Editing a nanobody against a bacterial PadR-like transcriptional regulator

The surface this nanobody covers on its target, a bacterial PadR-like transcriptional regulator, is mostly helical, with strands along one side. It offers exposed glycines and tyrosines, bordered by polar and charged side chains. No binding measurements enter this account; every structure and effect is a prediction.

Target sequence: MAHSIADPPTQPLTESTFCILAALSEPRHGYAVMQWVAEATAGRVKLGPGTLYGALTGLQDKGLIVPAGEREEGAERRKVYALTERGRSALTAEVARLDGLHALGLRALETLGGGR

Starting nanobody: EVQLVESGGGLVQAGDSLRLSCTASGRTFGAHLRAWFRQAPGKEREFVSVIDLKDGFTDYADSVRGRFSISADSAKNTVYLQMNSLKPEDTAVYYCAVAKRTNDDEDVFSEENAHWGQGTQVTVSS

Computed backbone of the complex, before any changes:
């Protein structure tokens, strides 16, 4: 999957950004994203709130995610986010990049391992 | 150059309410993410609540959701934390943080990327 024609070449996503985009494959509020990532990675990736809320703001500014509604519970408003088409494209491109690196890594390990 | 002053802490009974204030002095233009954290003795600092002044978005840790409410008065450059139905486990030093800017690859509430207050003690007795 290629990047949007309107975007410059995309640098690799950080692990945190990748996980946040993956969590938003279904609409979620911010705190739920943090919980989802910890669960999905068996605790290997633990997002801090500064990383989470900074990324949510930054990714929205880049057009990769968008508010997908609000839910009022008492006096609070809870913003739910979802991927845009550009966000889906960015995630798809990163998965393809990682798949290529994974294949390259497996070939290298075969050379080094000799019997593993 | 930005200074944050928290106030409103104190000793209260379980079930009581308390309102914390955090007033920023100096220029915070462009610094729209504000948060409350807390740290109990012997524990790591933990997230309590965040507000985005740009659109009024708020979020809360599950442990305080429904009991605590964050709000802001932009004209006074002040953020509030209304704490209702306080429990002994809410006992902590409460810190206000103001992100200097946002970036999707950085911890915007790190000591490097945010202004932090000195904290205000909240003690909830049984």
């Amino acid at each position: 999957m290629a990047h949007s024609i309107a975007d410059p070449p995309t640098q690799p996503l950080t692990e945190s950004t990748f996980c946040i985009l993956a969590a938003l494959s279904e609409p979620r509020h911010g705190y739920a994203v943090m919980q989802w990532v910890a669960e999905a990675t068996a605790g290997r990736v633990k997002l801090g709130p500064g990383t989470l809320y900074g990324a949510l703001t930054g990714l929205q500014d880049k057009g990769l995610i968008v508010p997908a509604g609000e839910r009022e519970e008492g006096a609070e408003r809870r913003k739910v986010y979802a991927l845009t088409e550009r966000g889906r494209s960015a995630l798809t491109a990163e998965v393809a990049r990682l798949d290529g690196l994974h294949a390259l890594g497996l070939r290298a390990l075969e050379t080094l391992g000799g019997g593993r | 150059e930005v200074q944050l002053v928290e106030s409103g802490g104190g000793l209260v009974q379980a079930g009581d309410s308390l309102r914390l204030s955090c007033t920023a002095s100096g220029r915070t233009f462009g610094a729209h993410l504000r948060a409350w954290f807390r740290q109990a003795p012997g524990k790591e600092r933990e997230f309590v609540s965040v507000i985005d002044l740009k659109d009024g978005f708020t979020d809360y840790a599950d442990s305080v959701r429904g009991r605590f409410s964050i709000s802001a008065d932009s004209a006074k450059n002040t953020v509030y934390l209304q704490m209702n139905s306080l429990k002994p486990e809410d006992t902590a030093v409460y810190y206000c943080a103001v992100a200097k800017r946002t970036n999707d690859d950085e911890d915007v509430f790190s000591e490097e990327n945010a202004h932090w207050g000195q904290g205000t003690q909240v003690t909830v007795s049984s």

Numbering runs sequentially along each chain, without an antibody scheme. Every edit is in the binder and is made on the incumbent, the best design so far.

1. V108P changes a CDR3 valine that lies against target G50 and G54 and makes a backbone hydrogen bond with G50. When it is introduced, the predicted complex is far weaker. The binder has no reliable placement, plausibly because proline lacks an amide hydrogen and constrains the loop. The starting design remains the incumbent.

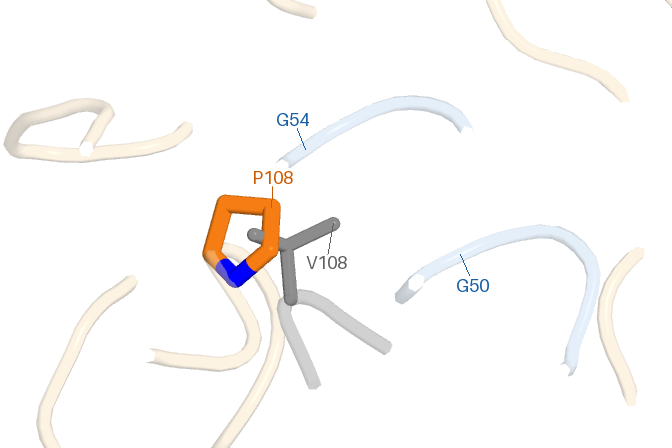
V108P beside target G50 and G54, with the old side chain gray, the new one orange and target residues blue. Only one of the repeated predictions is pictured each time, with dashes for its possible hydrogen bonds; the discussion ignores those that don't recur across predictions.

2. N103Y replaces a CDR3 asparagine that only grazes target G54. With this edit, predicted binding holds steady. The tyrosine finds no lasting partner, so its extra surface apparently goes unused, and N103 stays.

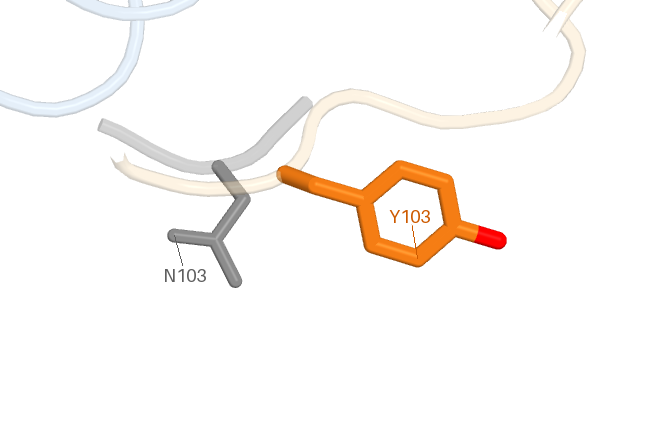
N103Y, with no target residue near enough to draw.

3. F57S, E106Q and F109H come together. In CDR2, F57 rests on target Y53 and K79; in CDR3, E106 brushes target G50 and T51, and F109 covers G50. Here's what the trio does: it lowers predicted affinity. The pose becomes uncertain and the edits are dropped. Losing hydrophobic cover may be responsible, though no edit can be singled out.

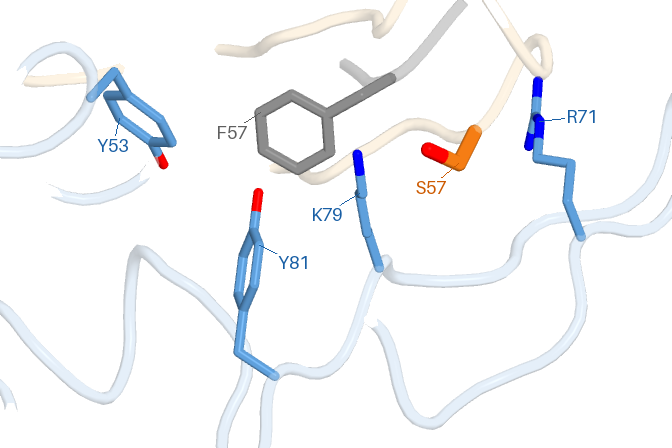
F57S with target Y53, R71, K79 and Y81.

4. H32R alters a CDR1 histidine with no stable target contact. With it, the modelled association seems to improve. The arginine lies against target T57 and forms a salt bridge with target D61, probably because it has the reach and dependable positive charge that histidine lacks. This design becomes the incumbent.

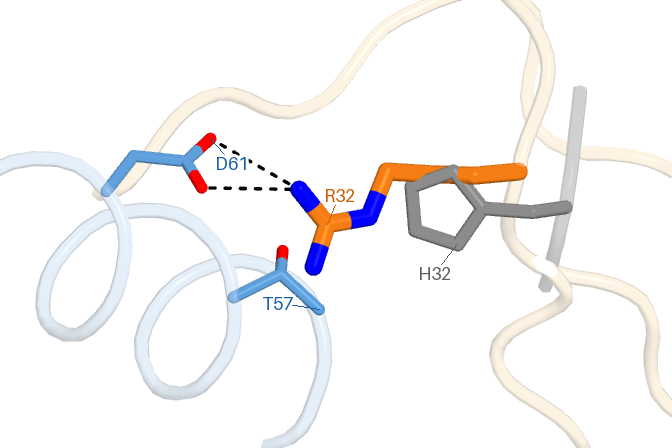
H32R with target T57 and D61.

5. F57Q and T102G replace a phenylalanine now touching target Y53, K79 and Y81, and a CDR3 threonine resting on target T57. If I had to sum up the prediction in a word, it'd be neutral. The glutamine still touches K79 and Y81 and hydrogen-bonds to Y81, while the glycine barely reaches T57. Binder D105 gains a hydrogen bond to target T14. Gains and losses may cancel, and neither edit is kept.

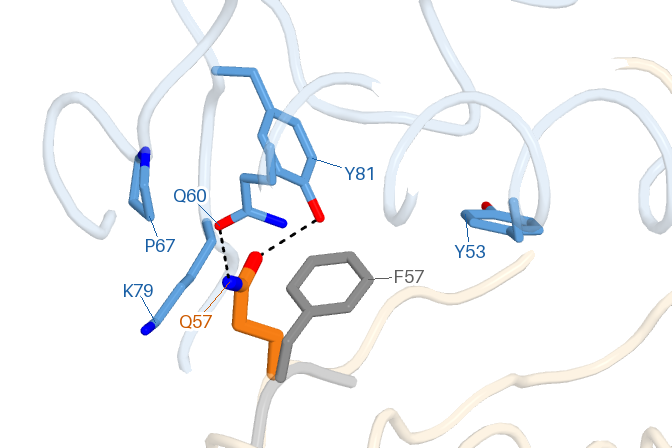
F57Q with target Y53, Q60, P67, K79 and Y81.

6. R34A, F57Q and R101S remove that same phenylalanine, plus CDR1 and CDR3 arginines that have no steady target contact. When they are introduced, the predicted complex is tighter. Q57 hydrogen-bonds to target Q60 and Y81 and sits against P67 and K79. Binder D59 gains contact with target G30, and binder Y60 a backbone hydrogen bond to target R78. A34 and S101 make no lasting contact. An amide seems suited to this polar edge, but F57Q brought no net gain in design 5, so removing the arginines may matter too. All three edits carry forward.

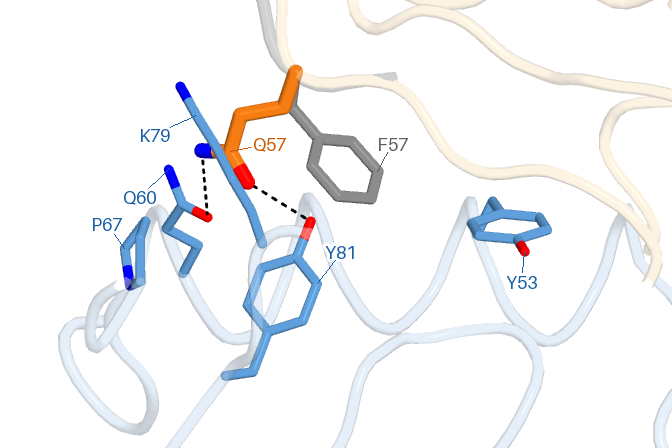
F57Q with target Y53, Q60, P67, K79 and Y81.

7. T102Y, V108Y and F109W enlarge CDR3 residues that respectively skim target T57, cover target G50 and G54, and rest on G50. With these edits, predicted binding weakens sharply. No convincing pose emerges, perhaps because the larger rings cannot fit where the loop hugs the helix. The incumbent stands.

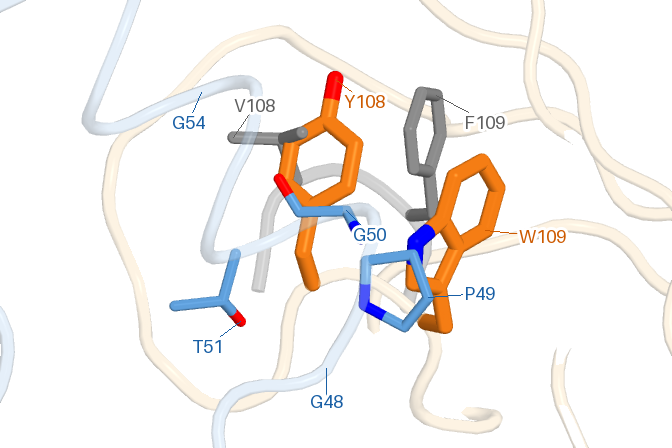
V108Y and F109W with target G48, P49, G50, T51 and G54.

8. Q57K and D105K replace the glutamine bonded to target Q60 and Y81 and a CDR3 aspartate bonded to target T14. Here's what the pair does: it greatly lowers predicted affinity. K57 finds a salt bridge with target E70, but the old hydrogen bonds go at both positions, as does the bridge from binder D62 to target R78. The new ion pair apparently cannot repay those losses, and both lysines are discarded.

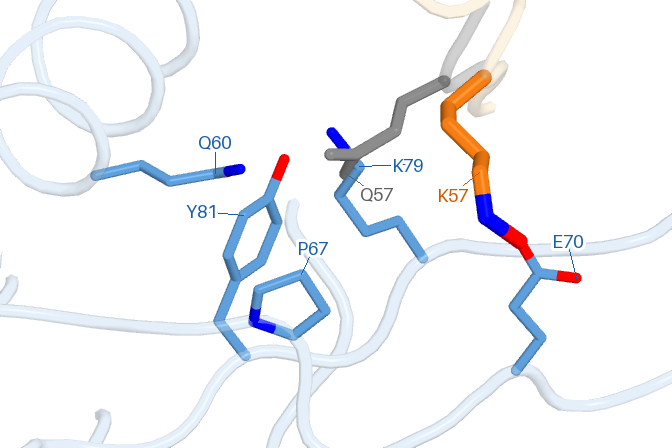
Q57K with target Q60, P67, E70, K79 and Y81.

9. R32N and D59E change the arginine paired with target D61 and a CDR2 aspartate that hydrogen-bonds to target Y53 and the G30 and Y31 backbone, while pairing with R78. With them, the modelled association seems to deteriorate badly. The binder cannot be placed with confidence. Asparagine loses the charge, and glutamate may be too long for the aspartate's network, though their effects cannot be separated. Neither is kept.

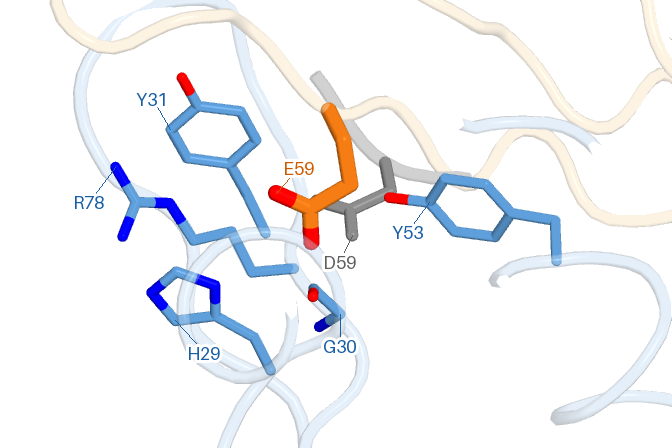
D59E with target H29, G30, Y31, Y53 and R78.

10. R32H, Q57F and T102G undo two earlier edits and trim the threonine. Beforehand, R32 pairs with target D61, Q57 bonds to target Q60 and Y81, and T102 skims target T57. In a word, the prediction is worse. H32 only grazes T57, F57 keeps just K79, and G102 has no steady contact. The lost salt bridge and hydrogen bonds are the likely cost, and the incumbent is retained.

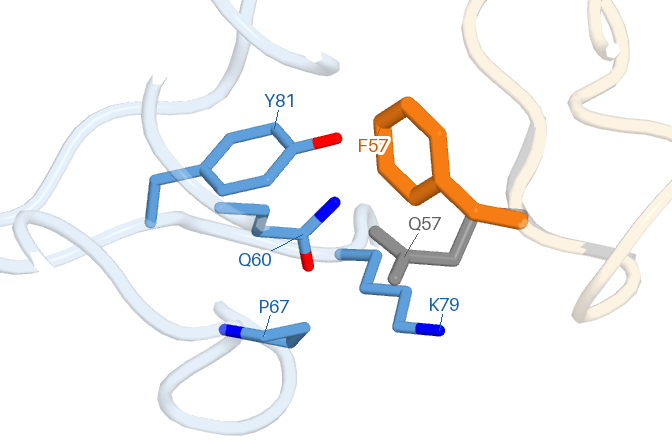
Q57F with target Q60, P67, K79 and Y81.

11. V50W enlarges a CDR2 valine that sits against target Y53. When it is introduced, the predicted complex is weaker. Tryptophan still touches Y53, but binder L33 loses that ring, and binder Q57 and D59 lose contact with target P67 and G30 respectively. The bulk probably displaces its neighbours, so valine stays.

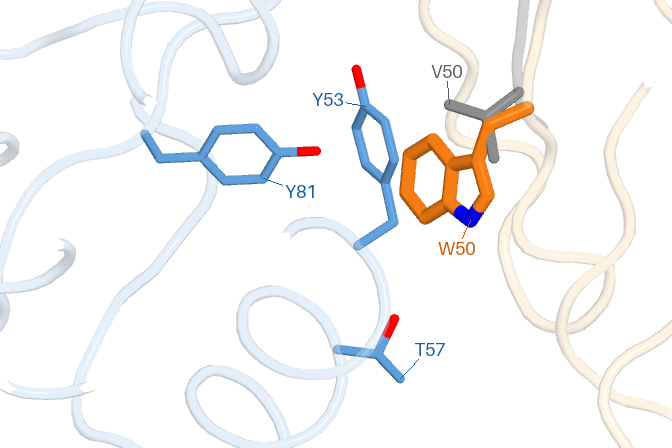
V50W with target Y53, T57 and Y81.

12. D107L replaces a CDR3 aspartate in light contact with target G50 and T51. With this edit, predicted binding weakens severely, and it is dropped. No trustworthy pose remains. Such slight contacts don't explain the result; the aspartate may help shape the loop.

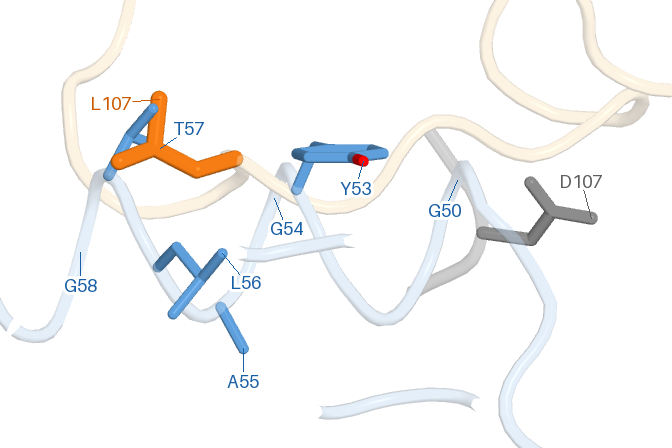
D107L, overlaid on the incumbent's pose, with target G50 and the stretch from Y53 to G58.

13. K100S and T102G shrink a CDR3 lysine with no stable target contact and the threonine skimming target T57. Here's what they do: they raise predicted affinity. S100 stays out of contact, but the G102 backbone hydrogen-bonds to target G54 and T57. Binder S101 now bonds to target T57 and D61, and binder K54 forms a salt bridge with D61. The loop seems to settle closer to the helix. Since T102G made no such bonds in designs 5 and 10, its context probably matters. This is the new incumbent.

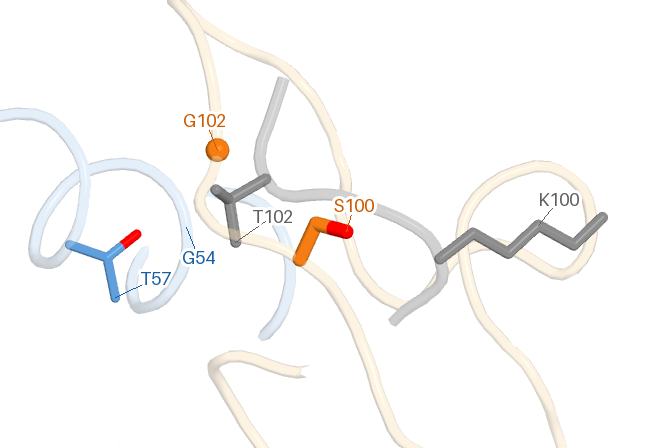
T102G and K100S with target G54 and T57.

14. G56D changes a CDR2 glycine that just reaches target K79. With it, the modelled association seems to hold. The aspartate forms no lasting contact despite the nearby lysine, and binder G102 loses its backbone bond with target G54, apparently at little cost. G56 stays.

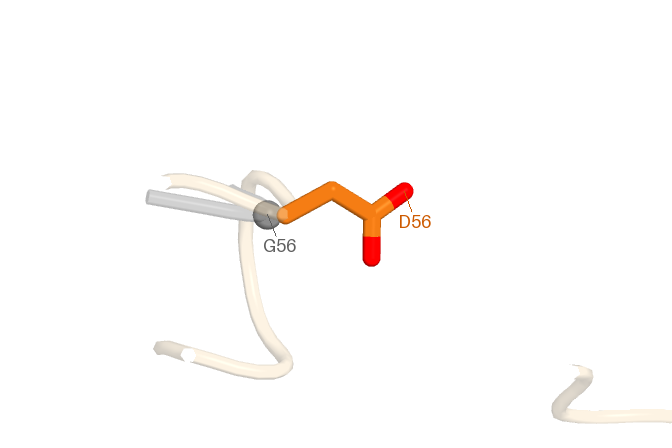
G56D, with no target residue within drawing range.

15. D52H, D55F and Q57R all fall in CDR2. D52 brushes target T57 and Q60, D55 brushes target Q60, P67 and K79, and Q57 bonds to target Y81. Summed up briefly, the prediction is much worse. R57 hydrogen-bonds to Q60 and Y81, but H52 and F55 hardly engage. Binder K54 loses its bridge to target D61, and S101 its hydrogen bonds. A more positive loop may sit poorly beside target K79, though blame cannot be apportioned. The set is dropped.

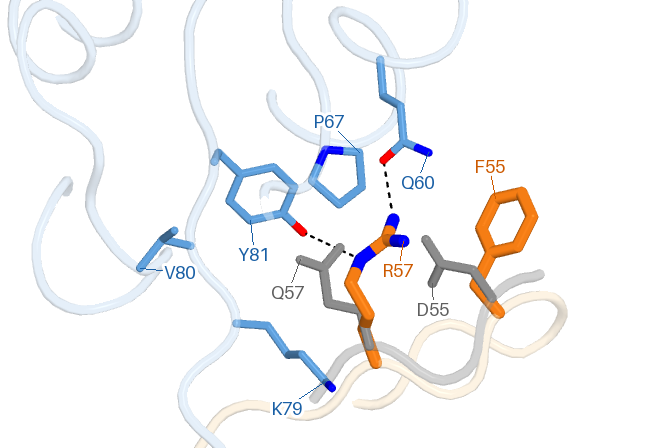
Q57R and D55F with target Q60, P67, K79, V80 and Y81.

16. S101K, G102A and D105Y alter CDR3 residues that hydrogen-bond to the target: S101 to T57 and D61, G102 to G54 and T57, and D105 to T14 and S16. When they are introduced, the predicted complex is weaker. All those bonds go, although A102 rests on T57. Binder N103 gains backbone bonds to target G54 and A55, and binder D104 to target T17, suggesting a shifted loop that compensates incompletely. The incumbent stands.

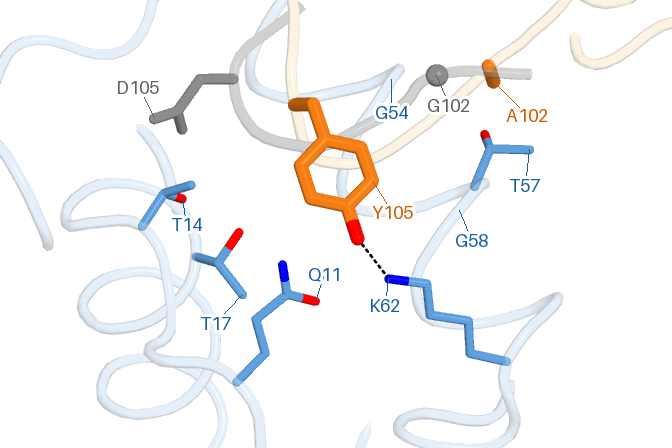
G102A and D105Y with target Q11, T14, T17, G54, T57, G58 and K62.

17. S101G removes the hydroxyl of the serine bonded to target T57 and D61. With this edit, predicted binding holds steady. Glycine only grazes T57, and binder D104 loses its salt bridge with target K62. Those bonds therefore look dispensable, or flexibility offsets their loss. S101 stays.

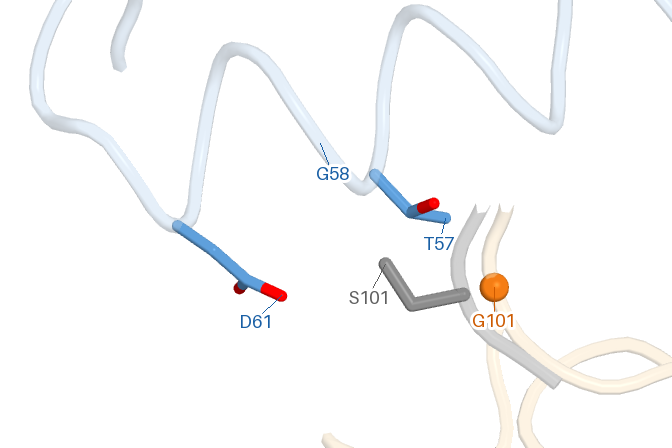
S101G with target T57, G58 and D61.

The best design overall is design 13, carrying H32R, R34A, F57Q, K100S, R101S and T102G. It is predicted to bind far better than the start, with moderate confidence in the modelled interface.

Final nanobody: EVQLVESGGGLVQAGDSLRLSCTASGRTFGARLAAWFRQAPGKEREFVSVIDLKDGQTDYADSVRGRFSISADSAKNTVYLQMNSLKPEDTAVYYCAVASSGNDDEDVFSEENAHWGQGTQVTVSS

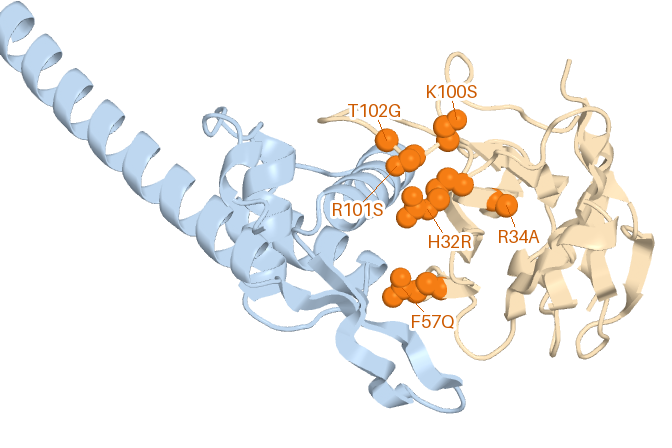
The final complex, with the target pale blue, the binder pale orange and side chains that differ from the start as orange spheres.

The predictions favor a snug hydrophobic centre with well-matched polar edges. Binder L33, F37, F47 and V50 cover the patch formed by target Y31, P49 and Y53, while V108 and F109 lie over target G50. Binder D59 and D62 supply short acidic side chains near target Y31 and R78, although D59 was never edited alone.

The clearest single gain is arginine at binder position 32, reaching target D61. Evidence from combined edits also favors glutamine at binder 57 for target Y81, small residues at 100 to 102 so the backbone can approach the helix, and aspartate at 105 for target T14 and S16.

The predictions argue against proline at binder 108, tryptophan at 50 and leucine at 107. Less directly, they also disfavor larger rings where CDR3 meets the helix and added positive charge in CDR2.